The target is a bacterial transcriptional regulator of the Lrp/AsnC family.

Target sequence: MKEIDALDKKIIQLLTEDGRMSAGKIAEQLNITPPTVRSRIENLITSGFMRIAGLVNAFKAEFLTIAIVGINLEMHQQLDEKIEQISNLSQVHWAAVVTGKYDIIVEIATTEGIRGIYRFLIEDLPRVGGIRSTESFTVMKARNKWLLLQNGLK

Starting binder sequence: GDKGLEQAAERLLLAVQHKNKHTGKNKEIRKETIALLKSLLKNKTATPDQLKAAAKAAGFEMKFKPYTDNDSGKGEIKYAFSLRVDYQ

The predicted pose of the binder on its target:
């Protein structure tokens, strides 16, 4: 992946403030050309450094049930394998290896209410194998939580 | 009733029903737990102490934390919960 430079950072900042800002408007603000802006944005996206997407405010999304799940593995040496497998489960928004009480923390979101949380914990996660225990926390209230609703809410 | 307690009762009910389908050990205790949870859901009368006791009896650990809900404009005390599951 190419390193990002000062121009890339300025473009990213503008898109962070307004993801719909046109290449022409960005070019005007930065005193460069629209083709240059489009090329930079394309490179940021194709390299995986940036994604532009619509997000849903989780606080206002009453059709969603969200849970945080701490996961402990049977064998700690399987962390890389298991986080990859767990992150591919359809309800998982993100997964992280963490320090502290748990090996892995995930955020799950579902339109199926409590039944979706149940399916993840009792059906999907056990099929991955190597799970010693979980502790799940249903999110009852959130602030500043934006969700990407694409492929994870079937 | 309290939405967090209703959600906790429903989640526990699903977990106990699943365990009852897949193991014969302690089946009578789980049947009693299922009946209690269904009654608490129907009547919307669940309390944290009842749900903690029901979870323990069925082989689960459930914890509750009160919080103040000011979004309704009433400042109501509501409950958040966690559920621990052991997979061995």
């Amino acid at each position: 992946m190419k390193e990002i430079d000062a121009l890339d950072k300025k473009i990213i900042q503008l898109l962070t403030e307004d993801g719909r800002m046109s290449a022409g408007k960005i070019a005007e603000q930065l005193n460069i050309t629209p083709p240059t802006v489009r090329s930079r944005i394309e490179n940021l996206i194709t390299s995986g450094f940036m994604r532009i997407a619509g997000l849903v405010n989780a606080f206002k999304a009453e059709f969603l049930t969200i849970a945080i799940v701490g996961i402990n593995l049977e064998m700690h040496q399987q962390l890389d394998e298991k986080i990859e497998q767990i992150s591919n489960l359809s309800q998982v928004h993100w997964a992280a290896v963490v320090t502290g009480k748990y090996d892995i923390i995930v955020e799950i979101a579902t339109t199926e209410g409590i039944r979706g949380i149940y399916r993840f914990l009792i059906e999907d996660l056990p099929r991955v194998g190597g799970i010693r225990s979980t502790e799940s926390f249903t999110v009852m209230k959130a602030r500043n939580k934006w969700l990407l609703l694409q492929n994870g809410l079937k | 009733g309290d939405k967090g307690l209703e959600q906790a009762a429903e989640r526990l009910l699903l977990a106990v029903q699943h365990k009852n389908k897949h193991t014969g050990k302690n089946k009578e205790i789980r049947k009693e737990t299922i009946a209690l949870l269904k009654s608490l859901l129907k009547n919307k009368t669940a309390t944290p102490d009842q749900l903690k006791a029901a979870a323990k009896a069925a082989g689960f650990e459930m914890k509750f934390k009160p919080y103040t809900d000011n979004d309704s404009g009433k400042g109501e005390i509501k409950y958040a919960f966690s559920l621990r599951v052991d997979y061995q």

All structures and binding outcomes described here are computed from models of the binder with its target, and none is measured.

The first variant, K52I/F64I, is predicted to bind better than the starting design and becomes the baseline. Binder position 52 lies in the third helix and position 64 in the first strand, and neither keeps in contact with the target before or after the change. The isoleucines might help the binder's own fold, but the contacts do not explain the gain or show which mutation supplies it.

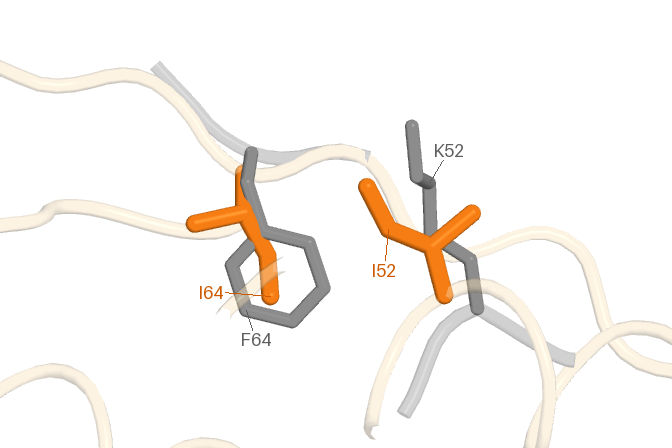
K52I and F64I, with no target residue near enough to show; close-ups use gray for the old side chain, orange for the new one and blue for target residues. Dashes in these pictures mark polar contacts in a single prediction; some don't hold up in repeat predictions, and the text doesn't count them.

With R11L/K25E/Q88N, predicted binding is stronger, and all three mutations are carried forward. In the binder's first helix, R11 rests against target I114, whereas leucine also reaches target I117 and Y118. Replacing a charged side chain with a nonpolar one plausibly suits this hydrophobic face of a target helix, although the mutations are not tested apart here. Loop position 25 stays clear of the target, and N88 gives up the faint contacts of Q88. The gain comes even though binder H18 loses its hydrogen bond to target Y118 and binder S82 no longer lies against target E135.

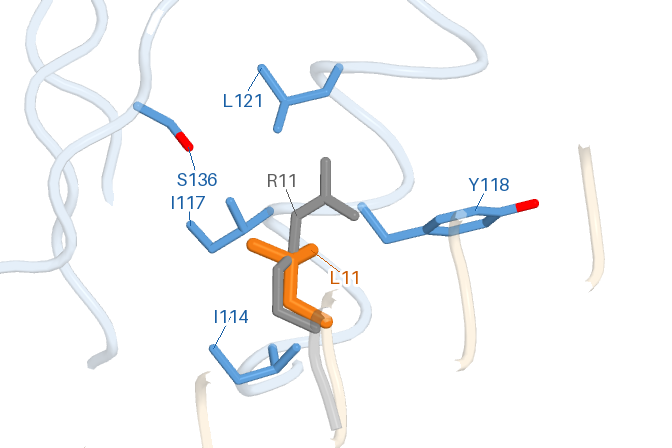
R11L beside target I114, I117, Y118, L121 and S136.

N70T leaves predicted binding about the same, so the baseline keeps N70. This binder loop position only grazes target K141, whether it holds asparagine or threonine, and the exchange adds no interaction.

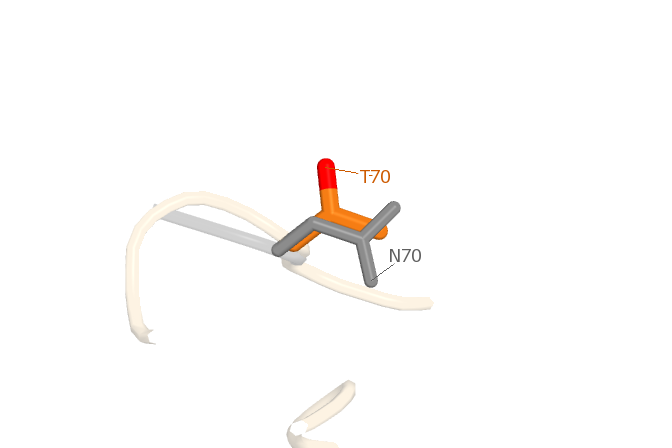
N70T, with no target residue close enough to appear.

The variant K3V/N70Y/D71Y is predicted to be harmless but no improvement, and it is set aside. Binder D71, in a loop, forms salt bridges with target K141 and R143. Tyrosine gives up the charge but lies against K141 and hydrogen-bonds to R143, which may make up for the loss. Binder Y70 still only brushes K141, and position 3 in the first helix has no lasting contact as either lysine or valine.

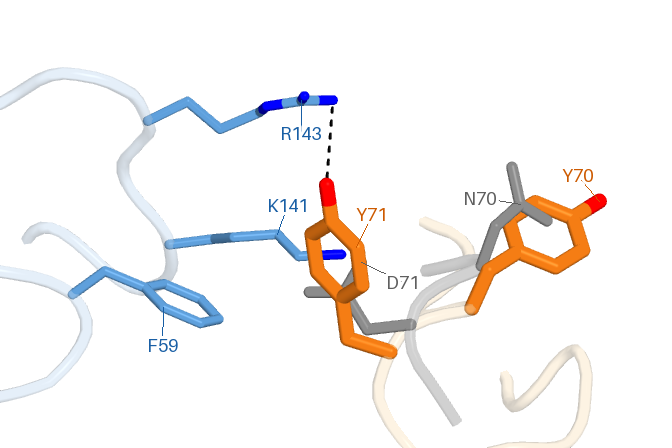
D71Y and N70Y with target F59, K141 and R143.

T68I scores level with the baseline and is not adopted. Threonine at this position in the binder's first strand has a marginal contact with target K141, and isoleucine has none that persists. So light a contact appears to be dispensable.

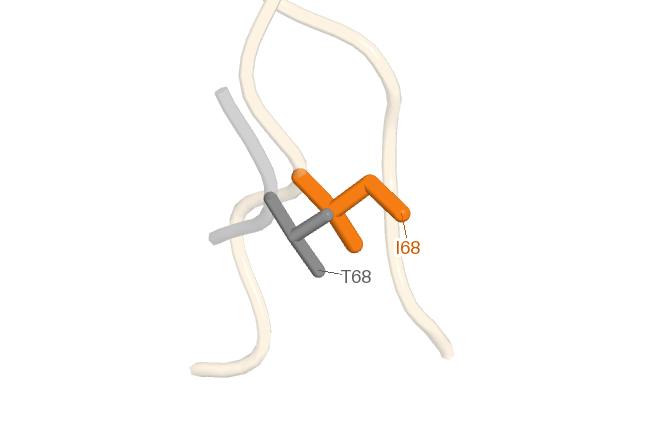
T68I, with no target residue within drawing range.

L83V/Y87N is predicted to bind far worse and is discarded. Binder Y87, in the loop after the second strand, nestles among target L121, P126, I131, R132, S133 and T134. It also hydrogen-bonds to T134 and to the backbones of L121 and R132, so it uses both the broad ring and the polar groups of tyrosine. The much smaller asparagine keeps its hold on R132 and finds a hydrogen bond to the I131 backbone, but loses the rest.

In the second strand, binder V83 preserves the backbone pairing with target S136 while losing a further hydrogen bond to it, and binder Q7 parts from target I114. Emptying the tyrosine's pocket is the likeliest cause of the drop, though a share from L83V cannot be excluded.

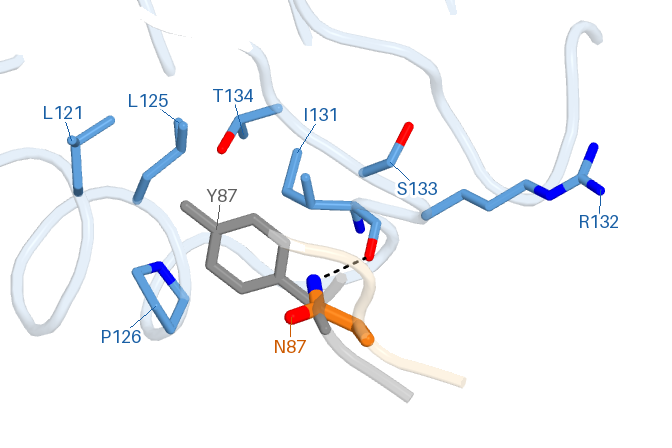
Y87N among target L121, L125, P126 and I131 to T134.

E25K makes no real difference to predicted binding, and the baseline retains E25. Neither charge at this binder loop position engages the target. Because the mutation restores the original lysine, it suggests that K25E contributed little to the earlier gain, leaving R11L as the more plausible source.

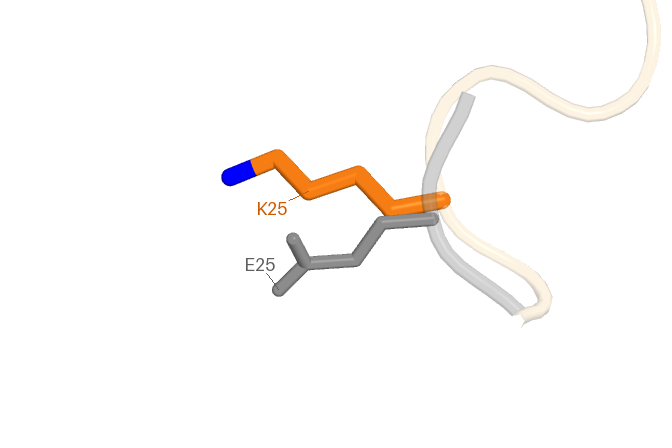
E25K, with no target residue nearby to display.

L11W is inferior by the score, so leucine stays. The tryptophan keeps target I114 and Y118 and extends to L121 and I122, but it loses I117. Elsewhere, binder H18 comes away from target I122 and binder K3 meets target M140. These shifts suggest that the bulky ring changes how the first helix sits. A larger hydrophobic side chain can touch more residues and still fit less well.

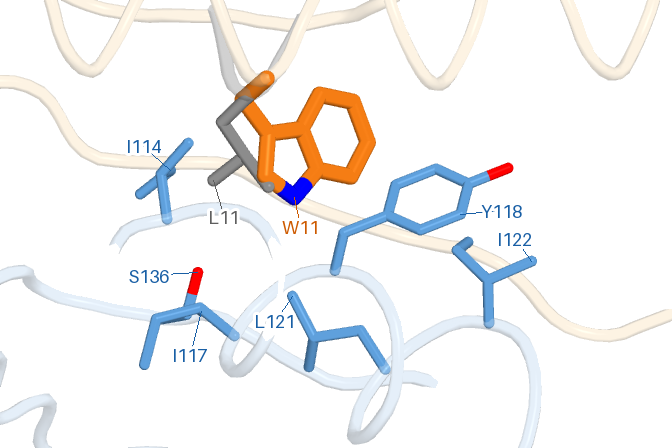
L11W with target I114, I117, Y118, L121, I122 and S136.

For N70L, predicted binding is essentially unchanged, and the mutation is dropped. Leucine skims target K141 just as asparagine, threonine and tyrosine do. Polar, aromatic and aliphatic residues all seem acceptable at this binder loop position, probably because it has so little to do with the target.

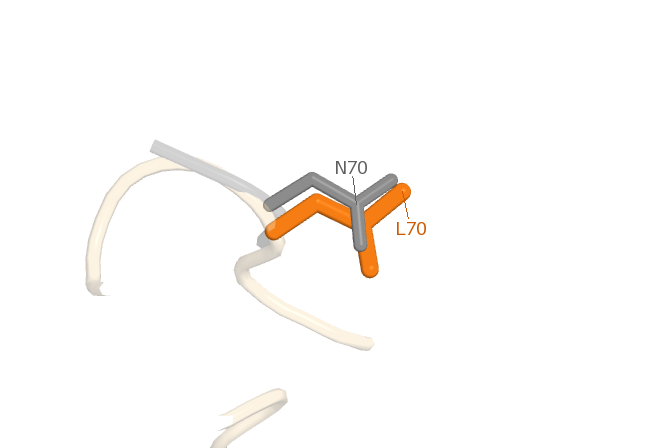
N70L, with no target residue close enough to be shown.

D69S/D71V/L83I is predicted to be harmful and is not kept. Binder D69, in the first strand, forms a salt bridge with target K141, while binder D71 bridges to both K141 and R143. Serine and valine lose these interactions and offer nothing in their place, unlike the earlier Y71, which stayed in contact and had D69 beside it. Binder I83 retains the backbone pairing with target S136 but, like valine, lacks the extra hydrogen bond. Leaving the basic patch without a partner is a reasonable explanation, though the effect of L83I cannot be separated out.

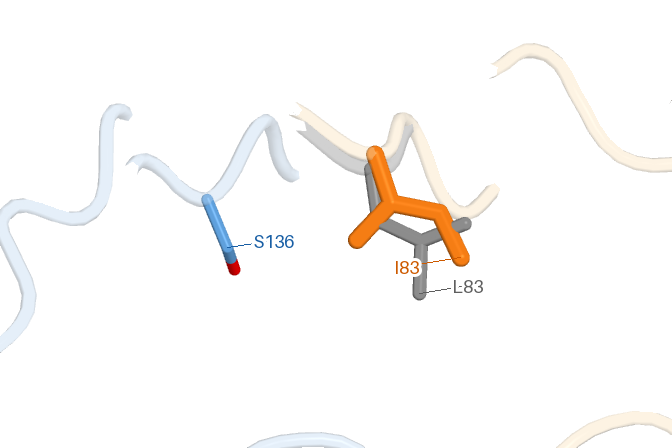
L83I next to target S136.

The single mutation A15M gives stronger predicted binding and joins the baseline. Alanine in the binder's first helix is too short to do more than brush target Y118. Methionine reaches across to lie against both Y118 and I122, and its flexible, nonpolar chain probably fills spare room on the same target helix that binder L11 contacts. Binder L83 loses its extra hydrogen bond to target S136 here too, so that bond appears not to be essential.

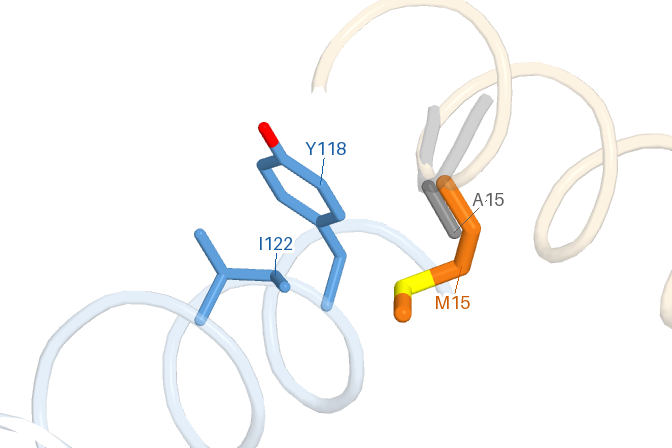
A15M alongside target Y118 and I122.

Q7M is predicted to be neutral, and glutamine remains. Both side chains contact target I114 from the binder's first helix. Methionine also reaches target M140, and binder Y67 gains a contact with target K141. The contacts do not reveal why these additions bring no benefit.

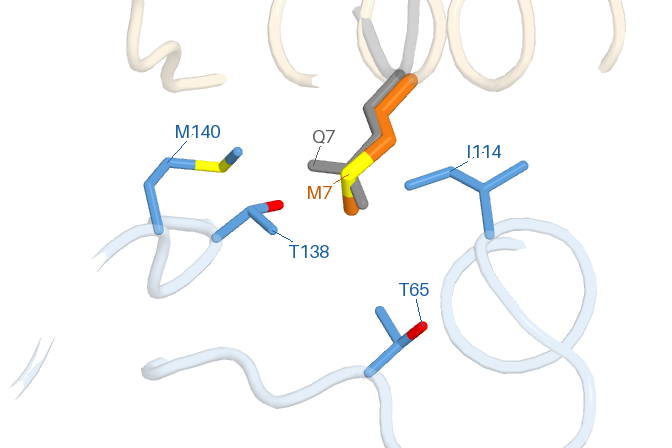
Q7M with target T65, I114, T138 and M140.

Predicted binding is much weaker for D69K/F81L/D86E, which is rejected. Binder K69 loses the salt bridge to target K141 and puts a positive charge near a basic patch, where repulsion would be expected. In the second strand, binder L81 keeps the contact that phenylalanine has with target T138 and adds backbone hydrogen bonds, while E86 is as loosely associated with target R132 and S133 as D86. Binder L11 also loses target I117. The charge reversal is the most obvious suspect, but removing the aromatic ring at position 81 may matter too.

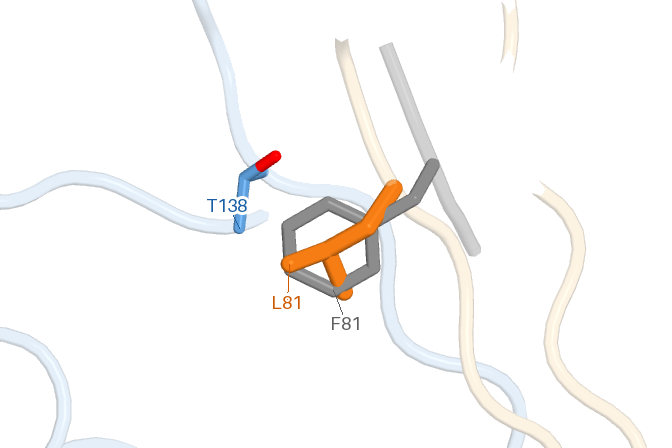
F81L beside target T138.

G1S has no appreciable effect on predicted binding and is left out. The binder's first residue makes no sustained contact with the target as glycine or as serine, so the added hydroxyl has no partner there.

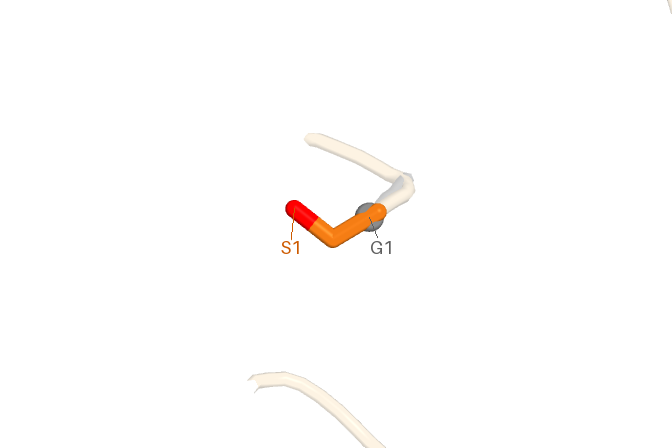
G1S, with no target residue near enough to include.

The variant M15L/E25K/S39E is predicted to bind about as well as the baseline, which stays as it is. Leucine at binder position 15 touches target Y118 and I122 just as methionine does. Position 25 in the loop and position 39 in the second helix remain away from the target. The benefit at position 15 therefore seems to come from a nonpolar side chain long enough to reach both residues, with no special need for sulfur.

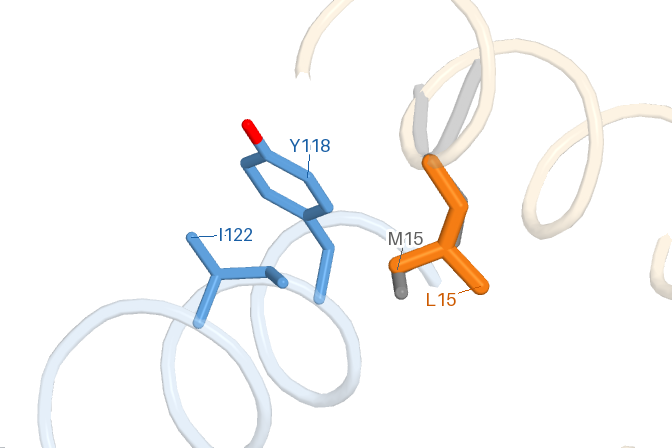
M15L against target Y118 and I122.

L14F/H18T/Y87H is far inferior by the score and is not carried forward. In the binder's first helix, F14 keeps the leucine's contacts with target R115 and Y118 and adds I114. Binder T18 stays against target Y118 and hydrogen-bonds to it, but no longer reaches I122 as histidine does.

Binder H87 holds on to target I131, S133 and T134 and to the R132 backbone. Its shorter ring, however, loses target L121 and P126, including the hydrogen bond to the L121 backbone. Asparagine loses these same contacts, which points to Y87 as an anchor, although both replacements come with other mutations and the helix changes may contribute here.

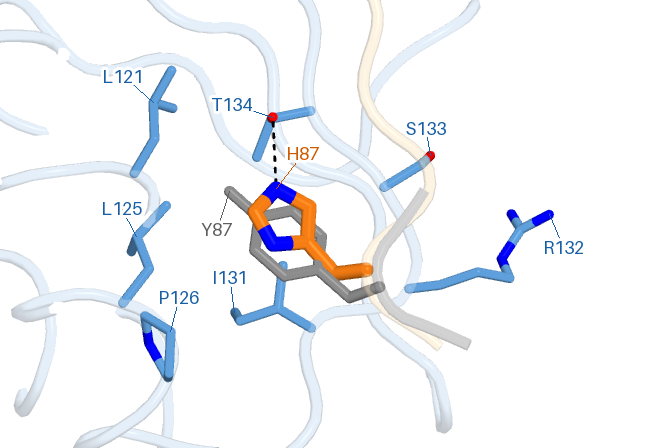
Y87H surrounded by target L121, L125, P126 and I131 to T134.

The best design overall carries R11L/A15M/K25E/K52I/F64I/Q88N. It is predicted to bind far better than the starting design, and its interface is modelled with confidence.

Final binder sequence: GDKGLEQAAELLLLMVQHKNKHTGENKEIRKETIALLKSLLKNKTATPDQLIAAAKAAGFEMKIKPYTDNDSGKGEIKYAFSLRVDYN

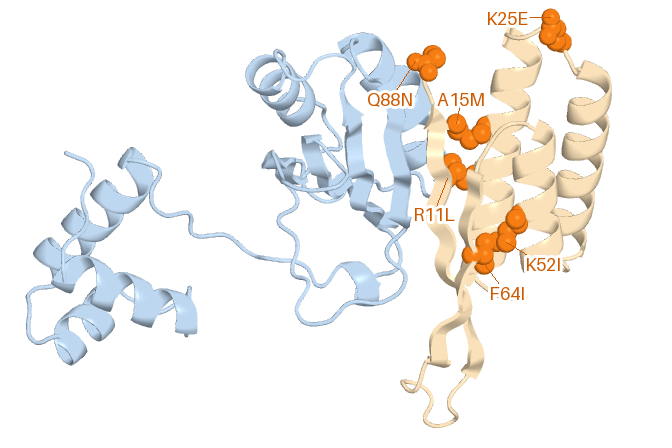
The final complex, with the target in pale blue, the binder in pale orange and the side chains that differ from the start as orange spheres.

For this target, the predictions favor a binder that covers the helix face formed by target I114, R115, I117, Y118 and I122. Binder positions 7, 10, 11, 14, 15 and 18 do this job. Medium-sized nonpolar residues suit the middle of the patch: leucine at 11, where tryptophan fares worse, and methionine or leucine at 15 in place of alanine.

The models also favor keeping the binder's second strand paired with the target's, through the backbones of binder L83 and V85 opposite target S136 and T134. Just beyond it, binder Y87 reaches target L121 and P126 and supplies several hydrogen bonds, and both variants with a smaller residue there fare far worse.

Near target K141 and R143, the predictions favor aspartate at binder position 69 and a side chain at 71 that engages the basic residues, either aspartate or tyrosine. Removing both acids without replacing their contacts, or placing a positive charge at 69, is best avoided. Binder positions 1, 3, 25, 39, 68 and 70 tolerate the changes tried but offer no predicted gain.